Q: The target is a zinc-ribbon domain-containing protein: MAYTGQRKWYTKELLEICIDDMEVTGEKFTGVQKKGLDFTNFKIPCYVEGVKVGYGIRYFFRCYKCGERISKIYTMPNPTKDNITGCRHCLELNYISQQATKTQMDYEAHLLYRYGRMLDPNFKLDTITHTPCPWKPKNMHYKTYEKIKSKYEMAQLKAQKKFIAMVGTLLKRTGN

The starting design is a 66-residue minibinder: NIERIRQLKREAQRQLREEKRRRVRRILETSSGEDRERELAFVAELFRLFRRALNILFDQLIAAAQ

Here is the predicted structure of the unmutated complex.
């Protein structure tokens, strides 16, 4: 029976790395390059963007999954060579998705709540399979809304597929 | 026939309750403190959503058989 060590990482115990605390070595560059975060005995890949500002270059991280330009990147608190880096939200979602099965809809439920609440702060699911995506809020650009709606609908379709599989499993148990 | 559909609904509901109990037991065995409370609340919400979807599905099947 495993104690809760690894499951705590998604609860606030991630290692935070700020770009301002890093020395970006080598020739200065603009645009995105893949770099190594150096640990004692290994490196973990990360993405660094150089942006020309005035007389110099300012560096940022780019999240591996969503591509967001960020000053802080995250990994496991005791990292190994097999760990990844990214923004906090994408690491948490990646961990949940790696634990998902064909019938466990935890990941899809998290996505539906995340995207639904971006559109409506009072959003609440009624069913995992058929709660409609909220309408566009008044202060959001149409292109931004369509991107979020697309992600919501993708998660809903996956939830519908997994729900059907779950019901099929339950009915097989009763069919004996 | 309608009675068989009702029997399947009752058994699916029973299996769903049992699955929830297994998830809760695992959480109690593997977590504590604030993390446990958060996981238990999420499981409660998740199974509420499953129960709603299941009931809607079977009520639609019963209505279609009438």
């Amino acid at each position: 029976m495993a104690y809760t060590g690894q499951r705590k990482w998604y609860t606030k115990e991630l290692l935070e790395i700020c770009i301002d605390d890093m020395e970006v070595t080598g020739e200065k560059f603009t645009g995105v390059q893949k770099k190594g975060l150096d640990f004692t005995n290994f490196k973990i890949p990360c993405y660094v963007e150089g942006v020309k500002v005035g007389y110099g270059i300012r560096y940022f991280f780019r999240c591996y999954k969503c591509g967001e330009r960020i000053s802080k990147i995250y990994t496991m608190p005791n990292p190994t060579k097999d760990n990844i880096t990214g923004c906090r939200h994408c690491l948490e979602l990646n961990y949940i998705s790696q634990q998902a099965t064909k019938t466990q809809m935890d990941y899809e439920a998290h996505l539906l709540y995340r995207y639904g609440r971006m559109l409506d702060p009072n959003f609440k699911l009624d069913t995992i399979t058929h709660t409609p995506c909220p309408w566009k809020p008044k202060n959001m650009h149409y292109k931004t809304y369509e991107k979020i709606k697309s992600k919501y609908e993708m998660a809903q379709l996956k939830a519908q597929k997994k729900f059907i599989a779950m019901v099929g499993t339950l009915l097989k148990r009763t069919g004996n | 026939n309608i009675e068989r559909i009702r029997q399947l609904k009752r058994e699916a509901q029973r299996q769903l309750r049992e699955e929830k109990r297994r998830r809760v037991r695992r959480i109690l065995e593997t977590s504590s403190g604030e993390d446990r409370e958060r996981e238990l609340a999420f499981v409660a919400e998740l199974f509420r959503l499953f129960r709603r979807a299941l009931n809607i599905l079977f009520d639609q099947l019963i209505a279609a058989a009438q």

How does it sit?

A: The binder's first helix lays Leu8, Glu11, Gln15 and Leu16 along the target helix spanning Met166 to Thr174. Its second helix sets Phe42 against target Asp106, Ala109 and His110, follows the loop around Ile128, and reaches Phe163 and Val167. All structures and outcomes here are computed, and none is measured.

Q: With Leu16Gln and Glu29Ser, is the binder predicted to hold on as well as before?

A: Yes, about as well. Leu16 rests against target Met166, which glutamine only grazes, and position 29 makes no lasting contact either way. The starting design remains the incumbent, the best so far, on which the next trial builds.

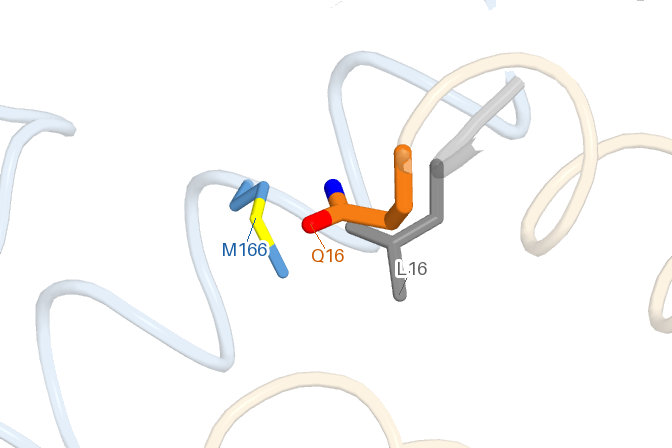
Leu16Gln beside target Met166, with the old side chain gray, the new one orange and target residues blue. Dashes in these pictures mark polar contacts in a single prediction; the text follows the consensus of the predictions, so the two can differ.

Q: How does Glu39Asp with Glu45Met rank against the incumbent?

A: The incumbent is predicted to bind more strongly, and stays. Glu39 hardly reaches the target, whereas Glu45 hydrogen-bonds to target Tyr113. Methionine is a poor partner for that bond, a plausible cause, though the variant cannot be placed reliably.

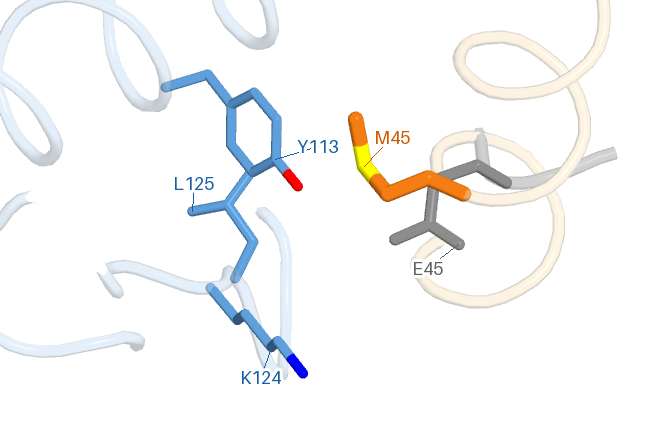
Glu45Met with target Tyr113, Lys124 and Leu125.

Q: Would Glu45Asp with Phe50Leu be worth keeping?

A: Yes, predicted binding improves greatly, and both carry forward. The shorter Asp45 keeps the hydrogen bond to target Tyr113. Leu50 still lies against target Met105 and Met166 but gives up Ile128. These contacts do not explain so large a gain.

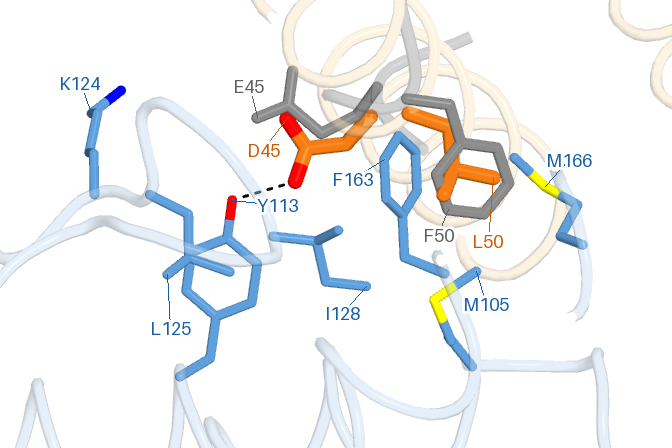
Phe50Leu and Glu45Asp with target Met105, Tyr113, Ile128 and Met166.

Q: Would I regret ordering Gln15Leu with Phe42Leu?

A: Probably; predicted binding gets far worse. Leu15 keeps target Leu170 but loses Arg173, and Leu42 loses the ring's contacts with target Asp106, Ala109 and His110. Leucine may be too small to span that patch.

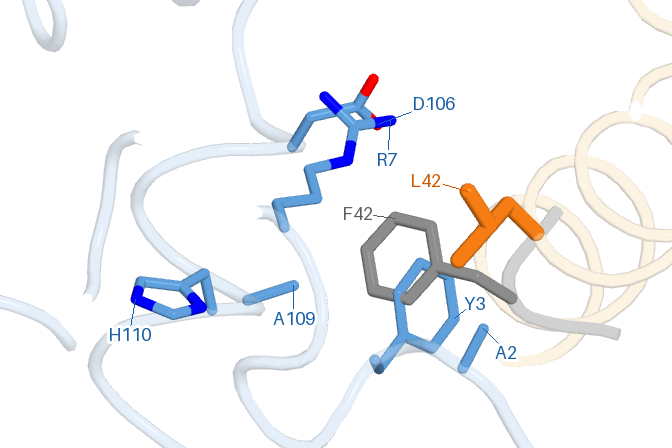
Phe42Leu with target Asp106, Ala109 and His110.

Q: Does Arg48Lys with Leu49Ala hold on more tightly?

A: Seemingly not; the modelled grip stays similar, so neither is kept. Lys48 loses arginine's hydrogen bond to the backbone of target Leu125. Ala49 retains most of leucine's loop contacts and adds a backbone hydrogen bond with target Ile128, perhaps compensating.

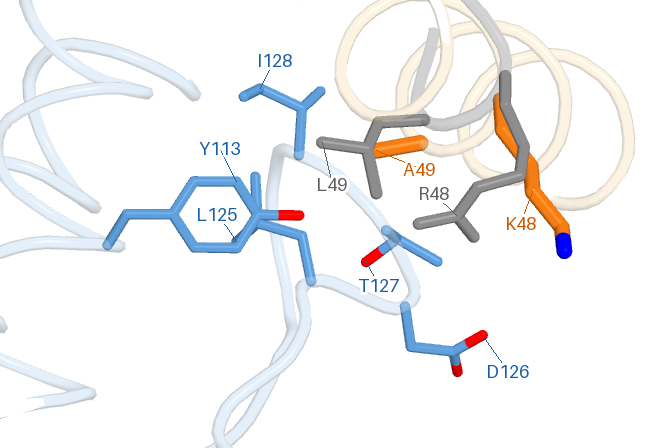
Leu49Ala and Arg48Lys along target Leu125 to Ile128.

Q: Should we expect improvement from Phe42Leu with Leu46Arg?

A: No, expect a large decline. The variant has no dependable pose. It removes the Phe42 ring and puts a long, charged side chain where Leu46 skims target Met105, Asp106, Ala109 and Ile128. Either could hurt.

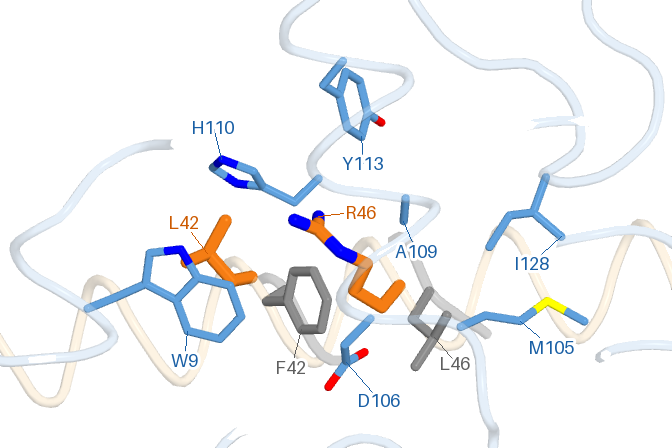
Leu46Arg and Phe42Leu with target Met105, Asp106, Ala109 and His110.

Q: With Phe42Tyr and Arg52Tyr, does the binder still hold on as well?

A: No, it is predicted to hold far less well, and its placement is uncertain. Tyr52 cannot reproduce arginine's salt bridge to target Asp126, while Tyr42 adds a hydroxyl that may not fit near target Ala109. The effects cannot be separated.

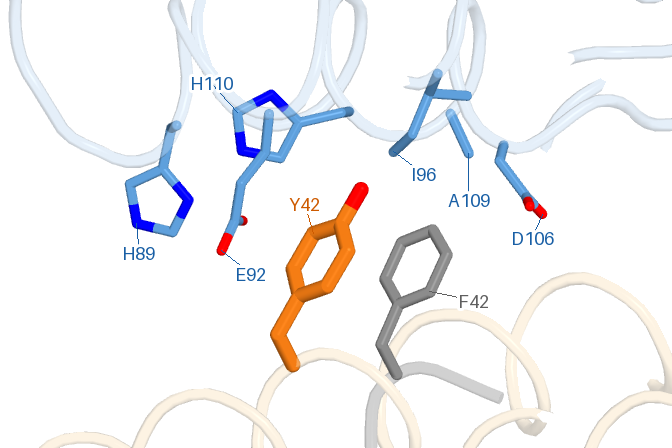
Phe42Tyr with target Asp106, Ala109 and His110.

Q: Rank Arg4Met, Leu8Tyr, Arg38Gln and Ala53Met together against the incumbent: which is stronger?

A: Neither; they look equivalent in the predictions, so the incumbent stays. Met53 reaches beyond target Phe163 to Met105 and the loop, and Tyr8 adds target Thr174. Met4 and Gln38 make no stable contacts. The pose shifts and binder Arg48 loses its hydrogen bond, possibly offsetting the extra packing.

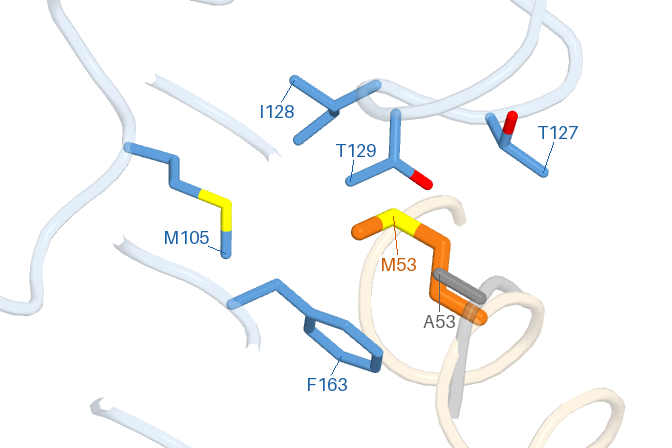
Ala53Met with target Met105, Thr127, Ile128, Thr129 and Phe163.

Q: Would Arg52Asn with Ala53Asp be worth adopting?

A: Yes, computed binding improves, and both join the incumbent. In a shifted pose, Asn52 trades the salt bridge with target Asp126 for a hydrogen bond to its backbone. Where alanine touches only target Phe163, Asp53 also hydrogen-bonds to the backbone of Ile128 and Thr129 and the side chains of Thr129 and His130. A short carboxylate seems well matched to this loop's donors.

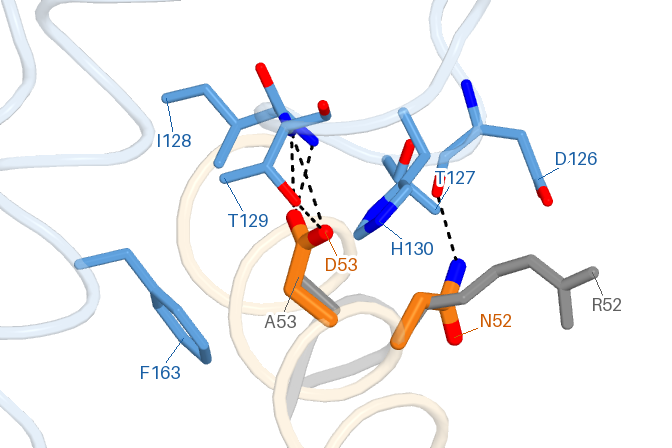
Ala53Asp and Arg52Asn with target Asp126 to His130 and Phe163.

Q: Is Phe42Leu with Leu57Lys an order I'd regret?

A: Probably; predicted binding drops sharply. Leu42 again loses the patch around target Ala109, and Lys57 keeps target Phe163 but loses Val167. Phe42Leu has now accompanied steep declines with three different partners, which suggests the ring matters.

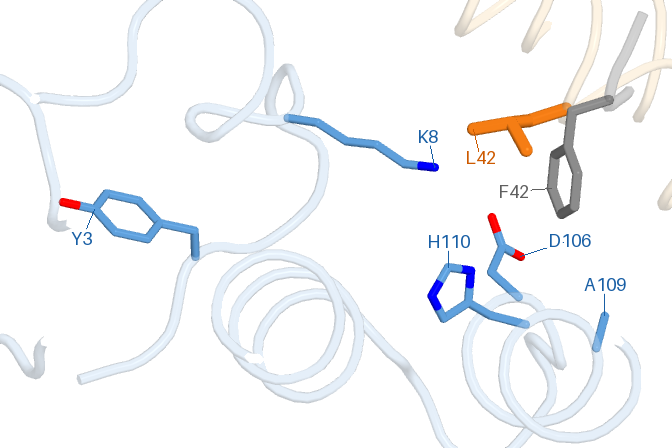
Phe42Leu with target Tyr3, Asp106, Ala109 and His110.

Q: Does Arg48Ile with Leu49His tighten the grip?

A: Seemingly not; the modelled grip loosens greatly. His49 adds hydrogen bonds to target Tyr113 and the loop backbone, but Ile48 loses arginine's bond to target Leu125. Binder Asp45 also loses target Tyr113, and binder Asp53 loses target His130. The new bonds may come at the expense of more useful ones.

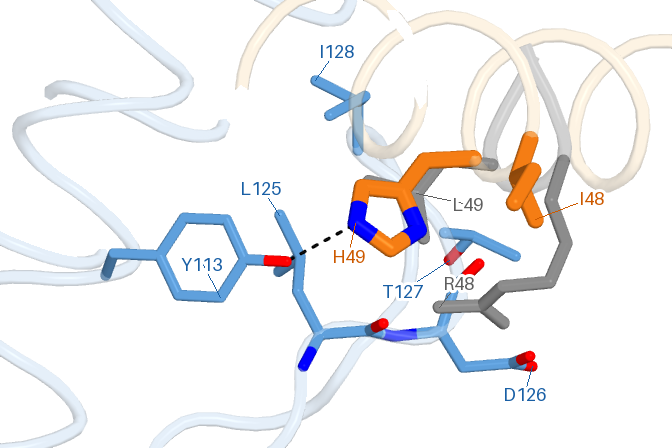
Leu49His and Arg48Ile with target Tyr113 and Leu125 to Ile128.

Q: If we introduce Glu11Ile and Leu57Met, should the binder improve?

A: Yes, improvement is expected, and both are kept. Ile11 adds target Leu171 to the existing Thr174 contact, plausibly suiting that nonpolar surface. Met57 touches target Phe163 and Val167, as leucine does. Binder Glu19 also gains a salt bridge with target Arg173.

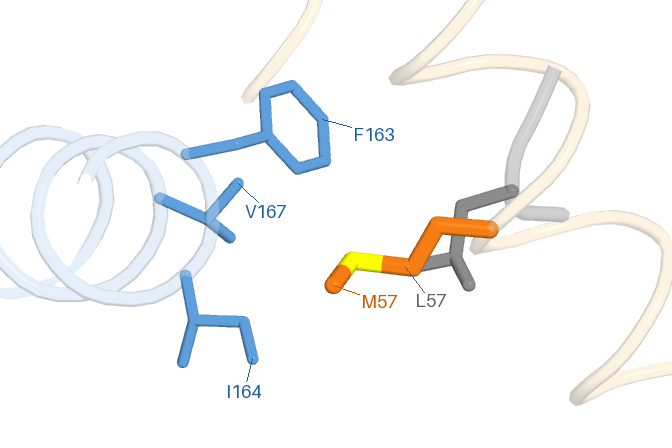
Leu57Met with target Phe163, Ile164 and Val167.

Q: Does Ile11Thr with Arg25Tyr hold on as well as before?

A: Yes, predicted binding is about the same, and the incumbent stands. Thr11 keeps target Thr174 but loses Leu171, so that extra contact seems dispensable. Position 25 has no persistent partner with either side chain.

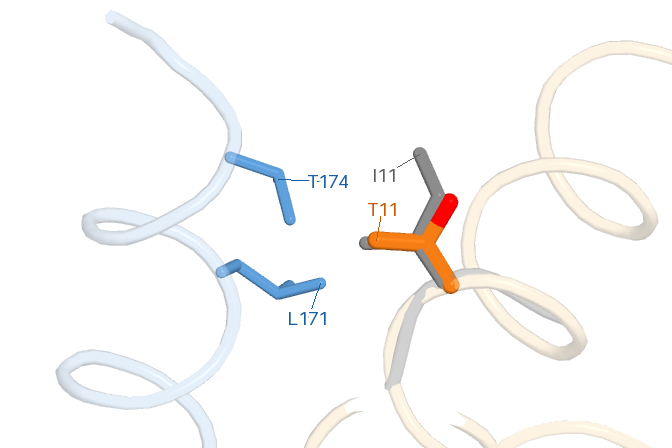
Ile11Thr with target Leu171 and Thr174, the old binder overlaid on the new pose.

Q: Which ranks higher, the incumbent or Arg25Leu with Asp53Phe?

A: The incumbent, by a wide predicted margin. No trustworthy pose emerges for the variant. Arg25 sits outside the interface, so the likelier cause is Phe53, whose bulky ring cannot make aspartate's hydrogen bonds to the target loop.

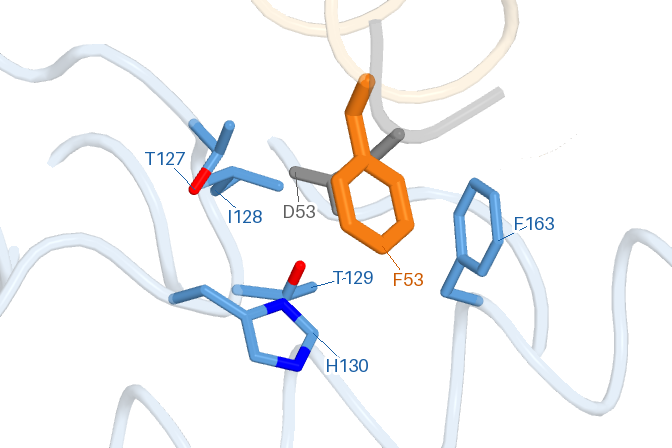
Asp53Phe with target Thr127 to His130 and Phe163.

Q: Would Gln15Gly, Glu39Lys, Leu46Tyr and Met57Tyr be worth keeping together?

A: Yes, predicted binding improves, and all four carry forward. Where Leu46 only brushes the target, Tyr46 nestles against Met105, Asp106 and Ile128, hydrogen-bonding to Asp106 and the Met105 backbone. Tyr57 keeps target Phe163 and exchanges Val167 for Ile164. Gly15 largely withdraws from target Leu170 as binder Ala12 meets it, and Lys39 makes no regular contact. Tyr46 is an appealing explanation, but its share is unknown.

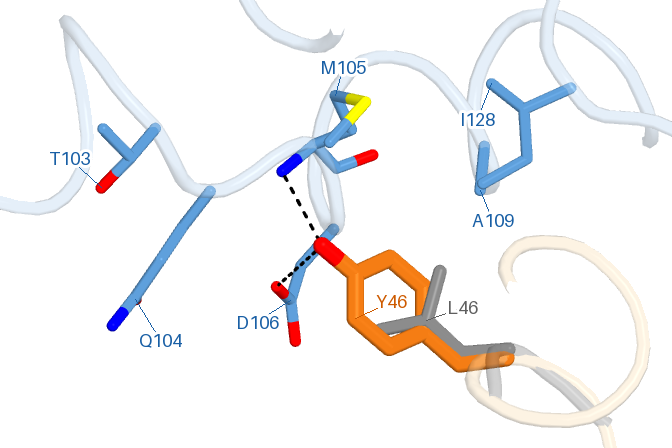
Leu46Tyr with target Met105, Asp106, Ala109 and Ile128.

Q: Would I regret ordering Leu8Val with Leu54Tyr?

A: Probably; computed binding gets worse. Val8 touches target Leu170 instead of Leu171, and Tyr54 adds target Val167 to Phe163. Meanwhile binder Ile11, Leu16 and Glu19 lose contacts, suggesting that the size changes unsettle the first helix.

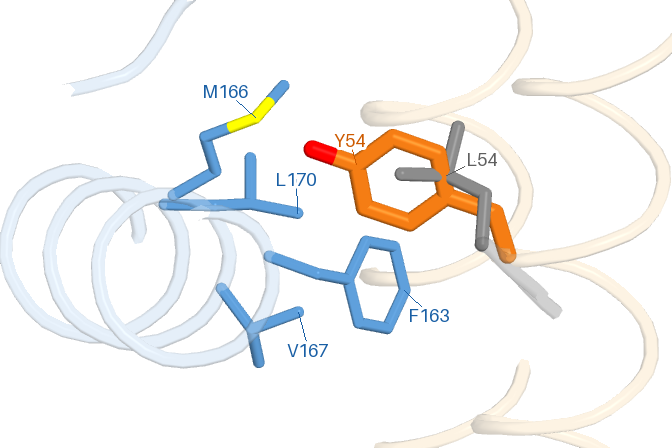
Leu54Tyr with target Phe163, Met166, Val167 and Leu170.

Q: Which design is best overall?

A: The incumbent, with this sequence: NIERIRQLKRIAQRGLREEKRRRVRRILETSSGEDRERKLAFVADYFRLLRNDLNIYFDQLIAAAQ

It carries Glu11Ile, Gln15Gly, Glu39Lys, Glu45Asp, Leu46Tyr, Phe50Leu, Arg52Asn, Ala53Asp and Leu57Tyr. Its predicted binding is far better than the starting design's, with a confidently modelled interface.

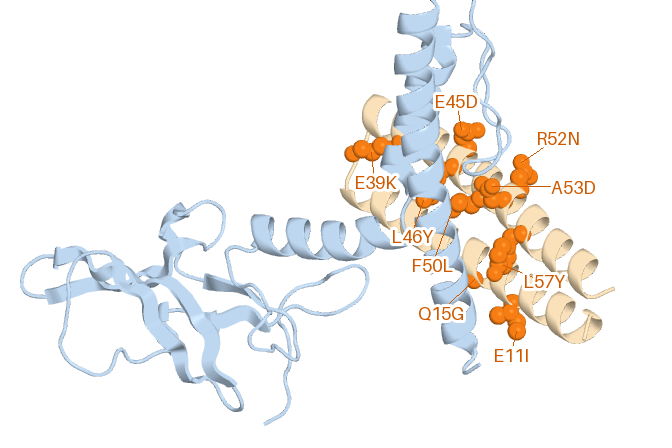
The final complex, target pale blue and binder pale orange, with side chains that differ from the start as orange spheres.

Q: What does this target want from a binder?

A: The predictions favor a second helix that combines packing with well-placed hydrogen bonds: Phe42 against target Ala109 and His110, Asp45 at target Tyr113, Tyr46 at target Met105 and Asp106, and Asn52 and Asp53 along the target loop. They also favor binder Leu8, Leu50, Leu54 and Tyr57 covering the nonpolar target surface from Phe163 to Leu171.

They disfavor replacing binder Phe42, losing the acid at 45, and putting phenylalanine at 53 or lysine at 57, although every substitution comes with others, so individual roles remain inferences. They also argue against adding contacts that displace those already in place.